Nanobody substitutions against a DUF3168 protein

The target, a DUF3168 domain-containing protein from Bacteroidaceae (possibly one domain of it): MNSTLKVFQFIKETLLGNEAISNKVAQHVFPISVLREVPLPYIIYNPSYTGKDDSKDGIFERSVTIDFYAFSDNMDGAIELISEIEKAFSNIEGTEYFPVSDSETESWSFSEEDKVYGGIITINLKTD

The starting nanobody: EVQLVESGGGLVQAGGSLRLSCVASGITLSKPIVAWYRQPPGNERDWVATIIFSNTYYADSVKGRFTVSRDNAKNTLYLQMNSLEPEDTATYYCWDKKYDIWGQGTLVTVSS

In silico complex, binder last:
Amino acid sequence: MNSTLKVFQFIKETLLGNEAISNKVAQHVFPISVLREVPLPYIIYNPSYTGKDDSKDGIFERSVTIDFYAFSDNMDGAIELISEIEKAFSNIEGTEYFPVSDSETESWSFSEEDKVYGGIITINLKTD
Amino acid sequence: EVQLVESGGGLVQAGGSLRLSCVASGITLSKPIVAWYRQPPGNERDWVATIIFSNTYYADSVKGRFTVSRDNAKNTLYLQMNSLEPEDTATYYCWDKKYDIWGQGTLVTVSS
Repeated sequence: MNSTLKVFQFIKETLLGNEAISNKVAQHVFPISVLREVPLPYIIYNPSYTGKDDSKDGIFERSVTIDFYAFSDNMDGAIELISEIEKAFSNIEGTEYFPVSDSETESWSFSEEDKVYGGIITINLKTD
Repeated sequence: EVQLVESGGGLVQAGGSLRLSCVASGITLSKPIVAWYRQPPGNERDWVATIIFSNTYYADSVKGRFTVSRDNAKNTLYLQMNSLEPEDTATYYCWDKKYDIWGQGTLVTVSS
């Protein structure tokens, strides 16, 4: 399976496997490349690979940076979703992916005109 | 009338550049999410680039060659396209997610 397809599948399964997330957004979790119109709240994600293959010793490790956007019609909803995303990706033992300690960043954006509140969390993972 | 109108398309040689514009009228372009898509002849519509608030994202096929930007004072979304290749030939559409509206498209043809 293509490593890009594996990471997208892993992200979707991890998000939807968290009941607090899926109870709020249902199936409305999308990669940025496949956005569509859906009602608030919803989650958008975009993984990107940030490391090069290290072929010096024939062992290599890849880094994955994932941007998550949680959109809600109120700030408390955005805050709750961001907190649940952080929890979901902290508990990924037994998968191909490993969280990078103390590497998460959060930021917040909103539009009063559009009545949209967005939480942004960036999560860093390593994979074999 | 609420609409998005793309312009700036045309015929260009491979390696050339074009700048596309998308002007909104009847609404203010939404700050959360606006995007460019393209539809190559005989194919499905493909994602090109998105602005989410202040962050930009690109399809792998255009990364490093295309730049998406917006000018809120002009209510306009832009796509600067450099190092154009024949595979970039498509009708380009802008999209505002909040209103779920698309422009009518502007044709870009890249000849070899």

The target site spans strands bearing Y42, N46, D67, Y69, F71, W108 and F110, with loops contributing I32 to E37, E113 and D114. Numbering is sequential along each chain, without an antibody scheme. Substitutions are always in the binder, and the parent is the best design so far. All structures and effects are computed by a structure prediction model, not measured.

1. What does P32I/T50L/F53R/K98Y do? P32 touches target D114 and V116, T50 meets target I32, F53 lies against target F71 and F110, and K98 pairs with target D114. Prediction: The modelled interaction gets much weaker, with no reliable pose. Lost aromatic packing or the lost salt bridge could be responsible.

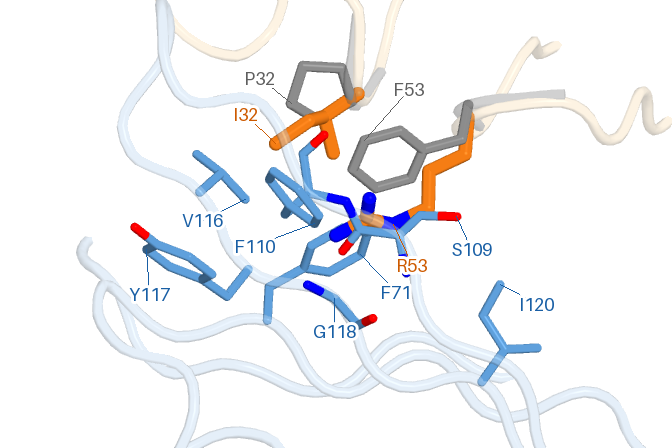
F53R and P32I on the parent's pose near target F71, F110 and V116, with old side chains gray, new ones orange and target residues blue. Each close-up shows one of several predicted models, with close polar atoms joined by dashes; the discussion ignores those that don't recur across predictions.

2. How does P32T/F53M/K97D/D100N fare? P32 and F53 sit as above, while in CDR3, K97 hydrogen-bonds to target Y42 and the R36 backbone, and D100 lies near like-charged target E37. Prediction: It scores above the start and becomes the parent. T32 grazes target F110, and M53 reaches target Y69, F71, W108, F110 and G118. D97 forms a salt bridge with target R36 and still bonds to Y42, while N100 hydrogen-bonds to target E37. Binder Y37 and W102 gain contact with target L35, though K31 loses its bond to target D114. Better charge matching may help, but no substitution can take sole credit.

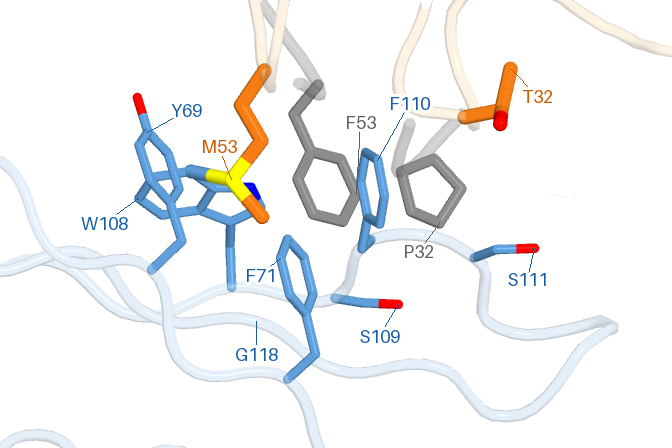
F53M and P32T near target Y69, F71, W108 and F110.

3. What about T32I/Y57N/D97H/K98R? T32 brushes target F110, Y57 hydrogen-bonds to target D67 and Y69, and D97 and K98 pair with target R36 and D114, respectively. Prediction: This scores far below the parent. Binder I32 meets target F71, N57 bonds to target N46, and R98 pairs with target E113 and D114. These gains may not repay the loss of the tyrosine's bonds and the R36 salt bridge.

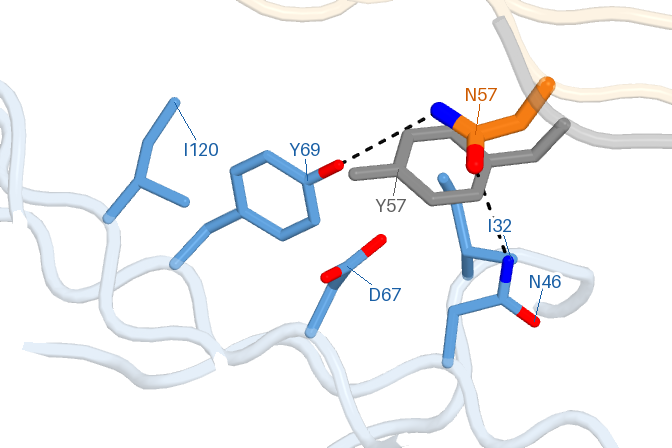
Y57N near target I32, N46, D67 and Y69.

4. What happens with Y57R alone? Besides its hydrogen bonds, this CDR2 tyrosine rests against target I32 and N46. Prediction: The modelled interaction weakens sharply, and placement becomes uncertain. Arginine could in principle pair with target D67, but probably cannot match the ring's fit.

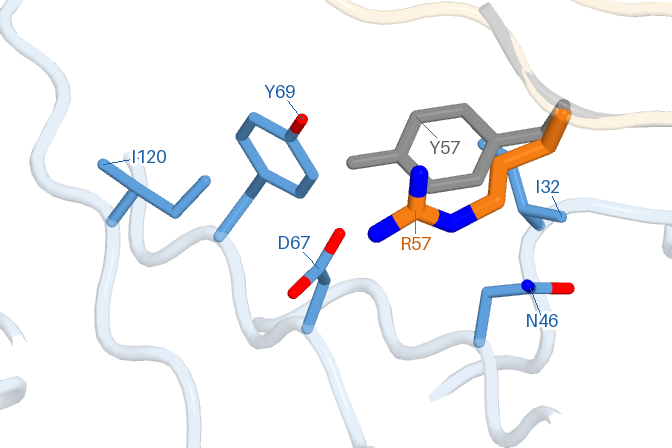
Y57R on the parent's pose, near target N46, D67 and Y69.

5. What does the reversion M53F do? M53, in CDR2, spreads across target Y69, F71, W108, F110 and G118. Prediction: It scores about level with the parent, which stays. F53 touches only target Y69 and F71, so either large hydrophobic residue seems adequate, and methionine alone is unlikely to explain variant 2's gain.

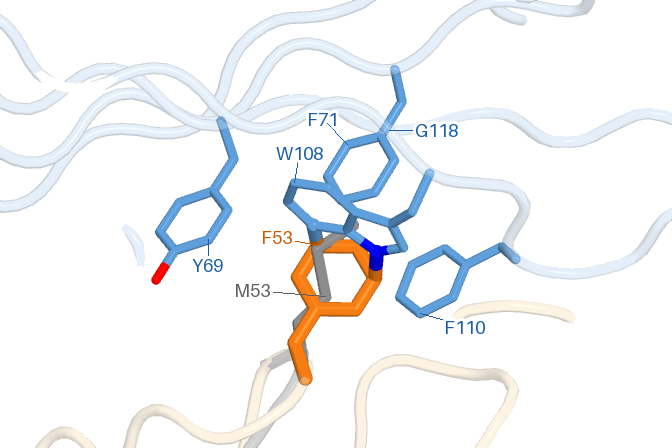
M53F near target Y69, F71, W108 and F110.

6. How does K31G/I33L/Y57F/W95Y compare? K31 skims target F110, S111 and E113, I33 contacts target F71 and F110, Y57 bonds to target D67 and Y69, and W95 leans on target L35. Prediction: The variant falls far below the parent and has no dependable pose. Even mostly conservative replacements can be costly, though the blame cannot be assigned here.

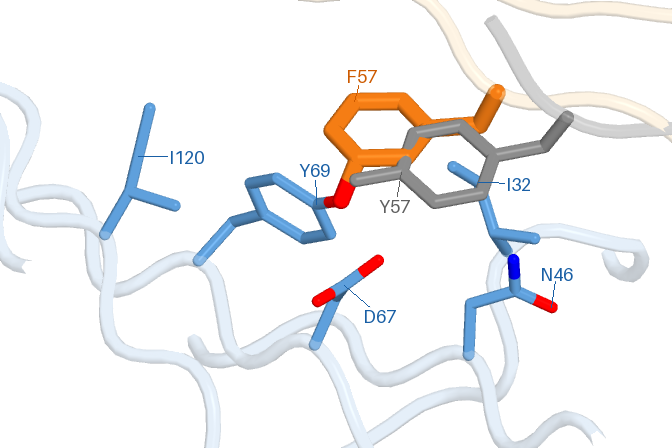
Y57F near target N46, D67 and Y69.

7. What follows from I52W? In CDR2, I52 nestles against target Y69 and F71. Prediction: The modelled interaction is much weaker, with no convincing placement. Tryptophan is plausibly too bulky for this spot.

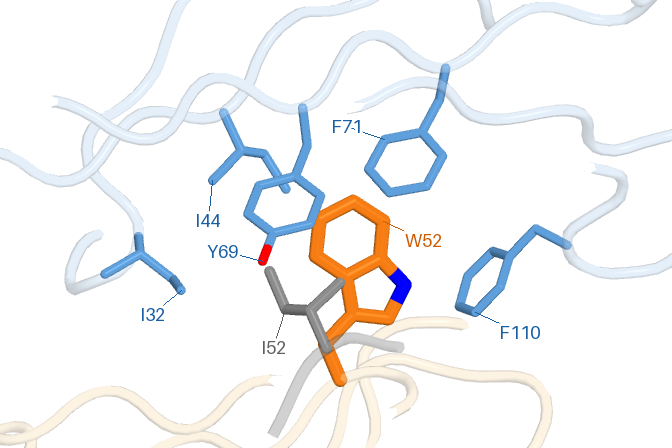
I52W on the parent's pose, near target I44, Y69 and F71.

8. What is the effect of S30W? This CDR1 serine only grazes target F110. Prediction: It scores well below the parent. W30 finds no lasting contact, and binder Y37 loses its hydrogen bond to the target S33 backbone. The large ring may disturb how the binder sits.

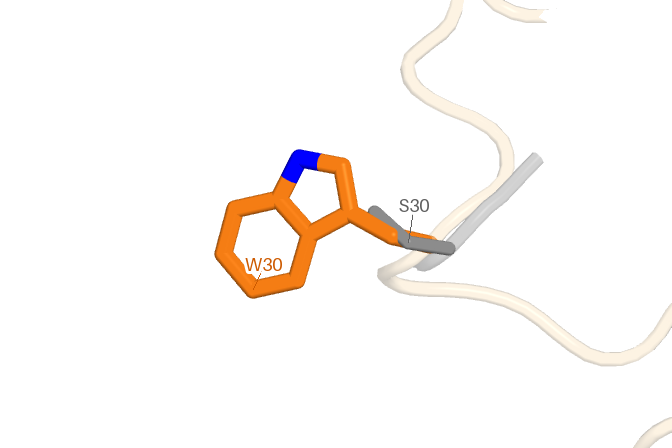
S30W, with no target residue near enough to draw.

9. How does S30I/T32S/Y57R/D97E fare? S30 and T32 lightly touch target F110, Y57 bonds to target D67 and Y69, and D97 engages target R36 and Y42. Prediction: The modelled interaction gets far weaker, and the pose is unresolved. Y57R was damaging alone and could account for this, leaving the others hard to judge.

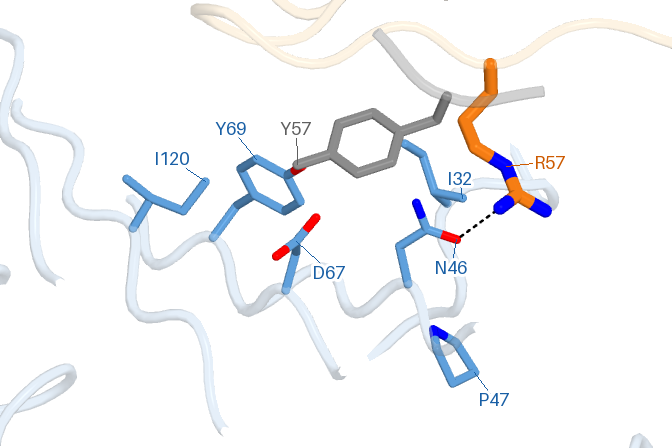
Y57R near target I32, N46, D67 and Y69.

10. What does I33S do? Binder I33, in CDR1, lies against target F71 and F110. Prediction: The score drops far below the parent's, without a reliable pose. Small, polar serine presumably cannot cover these rings as isoleucine does.

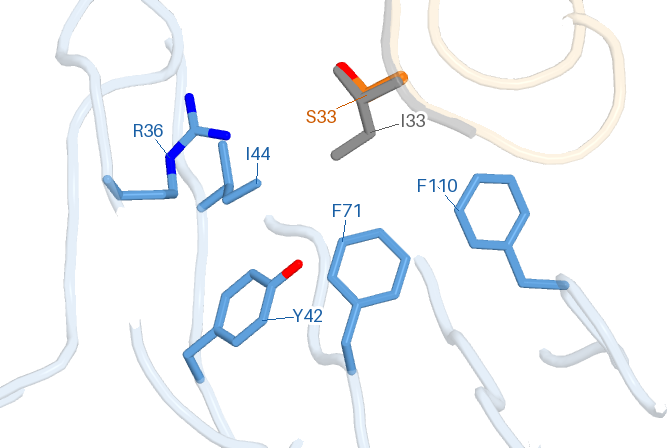
I33S on the parent's pose, near target Y42, F71 and F110.

11. What about N100S? This CDR3 asparagine hydrogen-bonds to target E37. Prediction: The modelled interaction gets stronger, and this variant becomes the parent. S100 still touches E37 but without the hydrogen bond, so the contacts do not explain the gain.

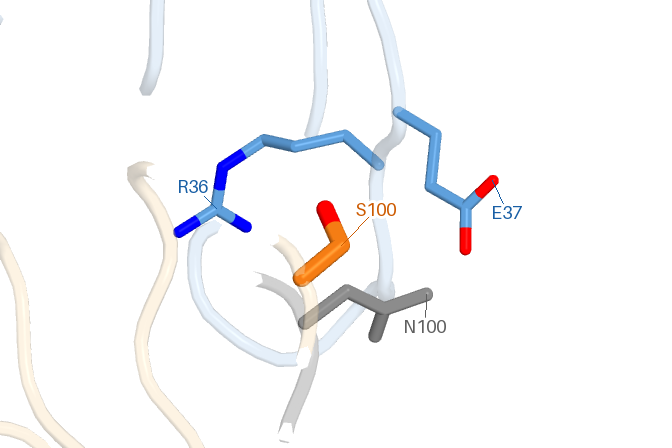
N100S near target R36 and E37.

12. What happens with W95D? The CDR3 tryptophan rests on target L35. Prediction: It scores far below the parent. The pose shifts, and D95 holds no steady contact. Binder Y37 leaves target L35, D97 loses its salt bridge to target R36, and K98 stops packing against target D114. The tryptophan likely steadies this whole region.

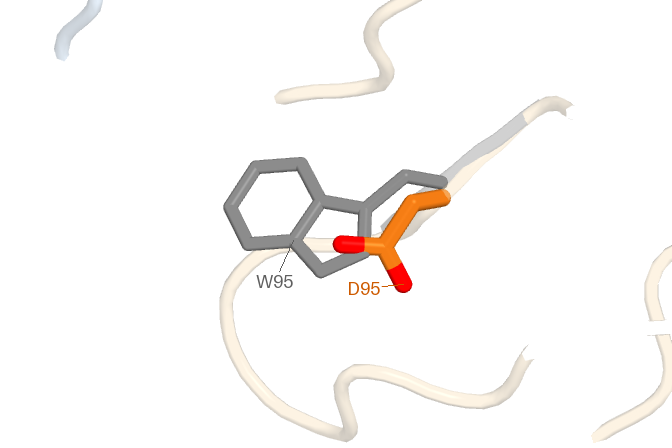
W95D, with the parent laid onto the variant's pose and no target residue near enough to draw.

13. How does Y57F fare alone? It removes the hydroxyl through which Y57 bonds to target D67 and Y69. Prediction: The modelled interaction becomes much weaker, with no trustworthy pose. Since the ring remains, those hydrogen bonds probably matter greatly, and their loss could also explain variant 6.

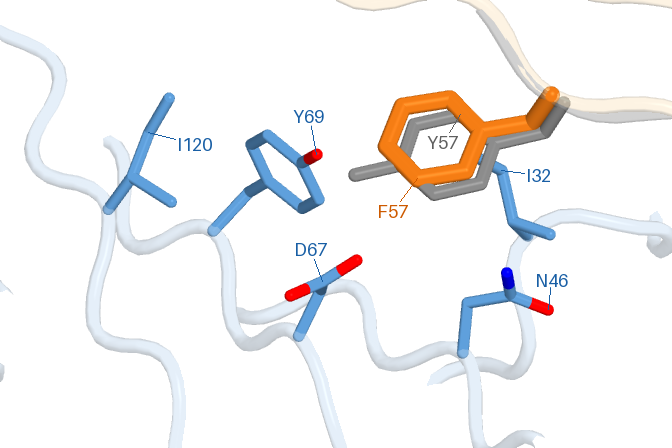
Y57F near target I32, N46, D67 and Y69.

14. What does N55G change? N55, in CDR2, hydrogen-bonds to target Y69. Prediction: This lands far below the parent. G55 scarcely reaches Y69, and binder Y37 loses its bond to the target S33 backbone. The missing side-chain bond, or a looser loop, may be the cause.

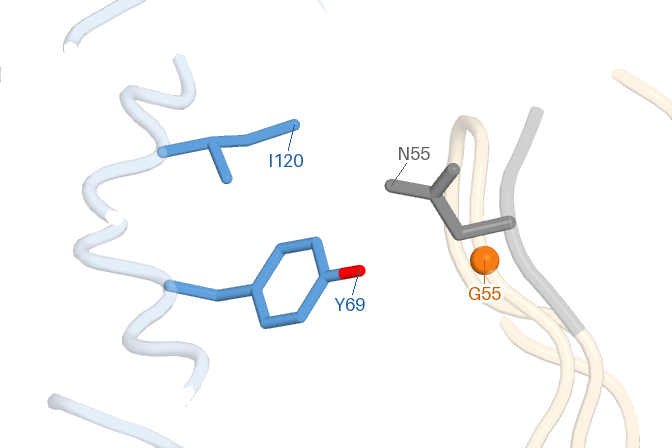
N55G near target Y69 and I120.

15. What follows from M53G? In this parent, M53 covers target Y69, W108, F110 and G118. Prediction: The modelled interaction weakens greatly, and no clear pose emerges. Glycine presumably leaves bare the aromatic patch that methionine or phenylalanine can contact.

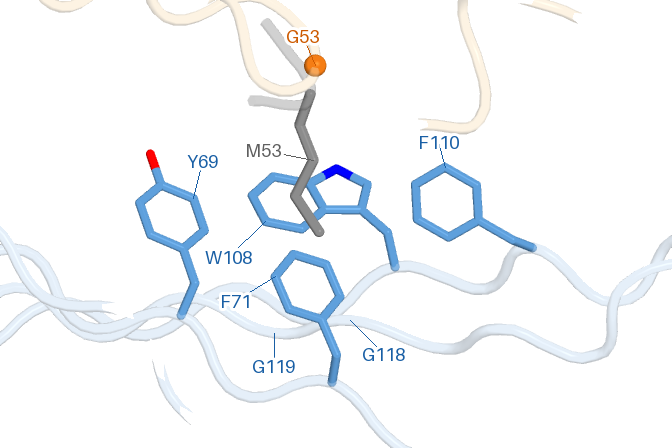
M53G on the parent's pose, near target Y69, W108 and F110.

16. How does S30E/I33V/N55S/Y57L compare? S30 brushes target F110, I33 touches target F71, N55 and Y57 bond to target Y69, and Y57 also bonds to target D67. Prediction: It scores far below the parent, with placement in doubt. Losing the Y57 hydroxyl may suffice, although the other substitutions could contribute.

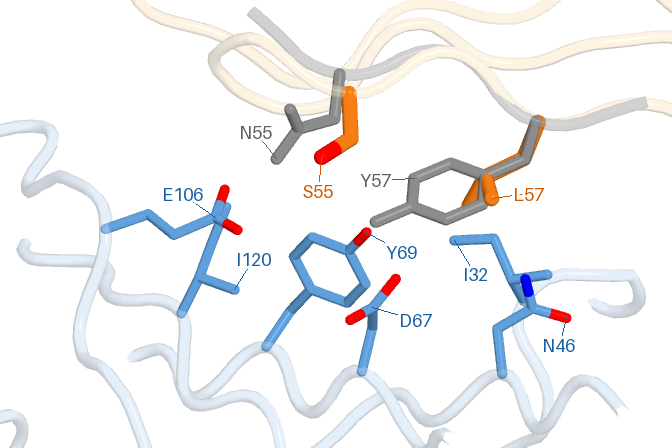
Y57L and N55S near target N46, D67 and Y69.

17. What is the effect of M53R? The methionine sits among target Y69, W108, F110 and G118. Prediction: The modelled interaction is far weaker and lacks a dependable pose. Length alone seems insufficient, as this patch probably disfavors a charged tip. The same arginine may have hurt variant 1.

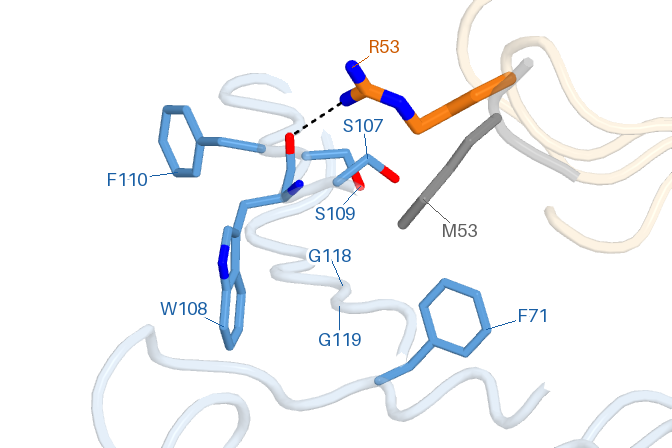
M53R near target F71, W108 and F110.

18. What does S30I/K31S/T50G/D97G do? S30 and K31 skim target F110, with K31 also near target E113. T50 touches target I32, and D97 engages target R36 and Y42. Prediction: The variant scores far below the parent and cannot be placed reliably. The two glycines remove side chains that make firm contacts, a plausible cause that is not tested separately.

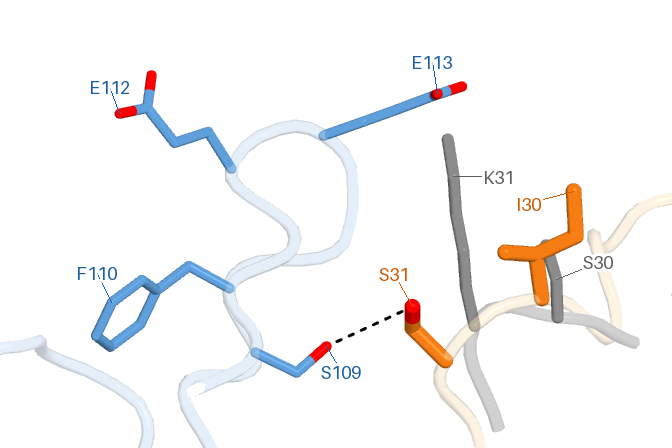
K31S and S30I near target F110, E112 and E113.

19. What happens with I52P? Here I52 fits against target I32, I44 and Y69. Prediction: The modelled interaction gets much weaker, leaving the pose uncertain. Proline may distort CDR2 and, like tryptophan, probably fits this space poorly.

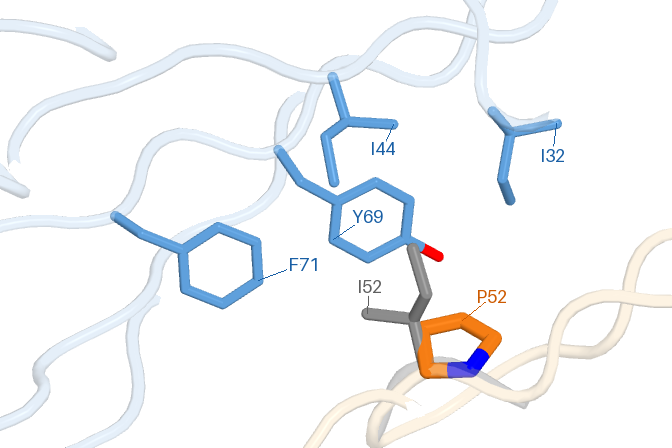
I52P on the parent's pose, near target I32, I44 and Y69.

The best design is variant 11, carrying P32T/F53M/K97D/D100S relative to the start. It scores far above the starting nanobody, and its predicted interface is moderately confident.

Its sequence: EVQLVESGGGLVQAGGSLRLSCVASGITLSKTIVAWYRQPPGNERDWVATIIMSNTYYADSVKGRFTVSRDNAKNTLYLQMNSLEPEDTATYYCWDDKYSIWGQGTLVTVSS

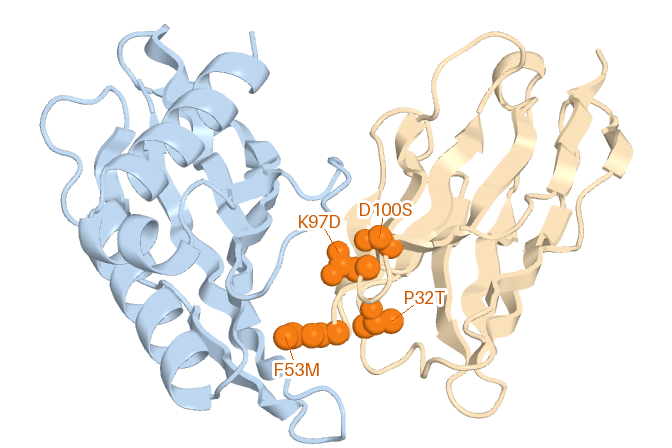
The final complex, with the target pale blue, the binder pale orange and side chains that differ from the start as orange spheres.

What does this target want from a binder? On its strands, the predictions favor hydrophobic packing with well-placed hydrogen bonds: isoleucine at binder positions 33 and 52, methionine or phenylalanine at 53, N55 bonding to target Y69, and tyrosine at 57 bonding to target D67 and Y69.

At the target's loops, they favor binder W95 against L35, flanked by framework Y37 and W102, while binder W47 and T50 cover target I32. Binder D97 and K98 complement the charges of target R36 and D114, though neither is tested alone. Beside target E37, serine at binder position 100 is preferred to asparagine.

The predictions argue against tryptophan at binder position 30, serine at 33, tryptophan or proline at 52, glycine or arginine at 53, glycine at 55 and aspartate at 95. At 57, even losing the hydroxyl is predicted to be costly.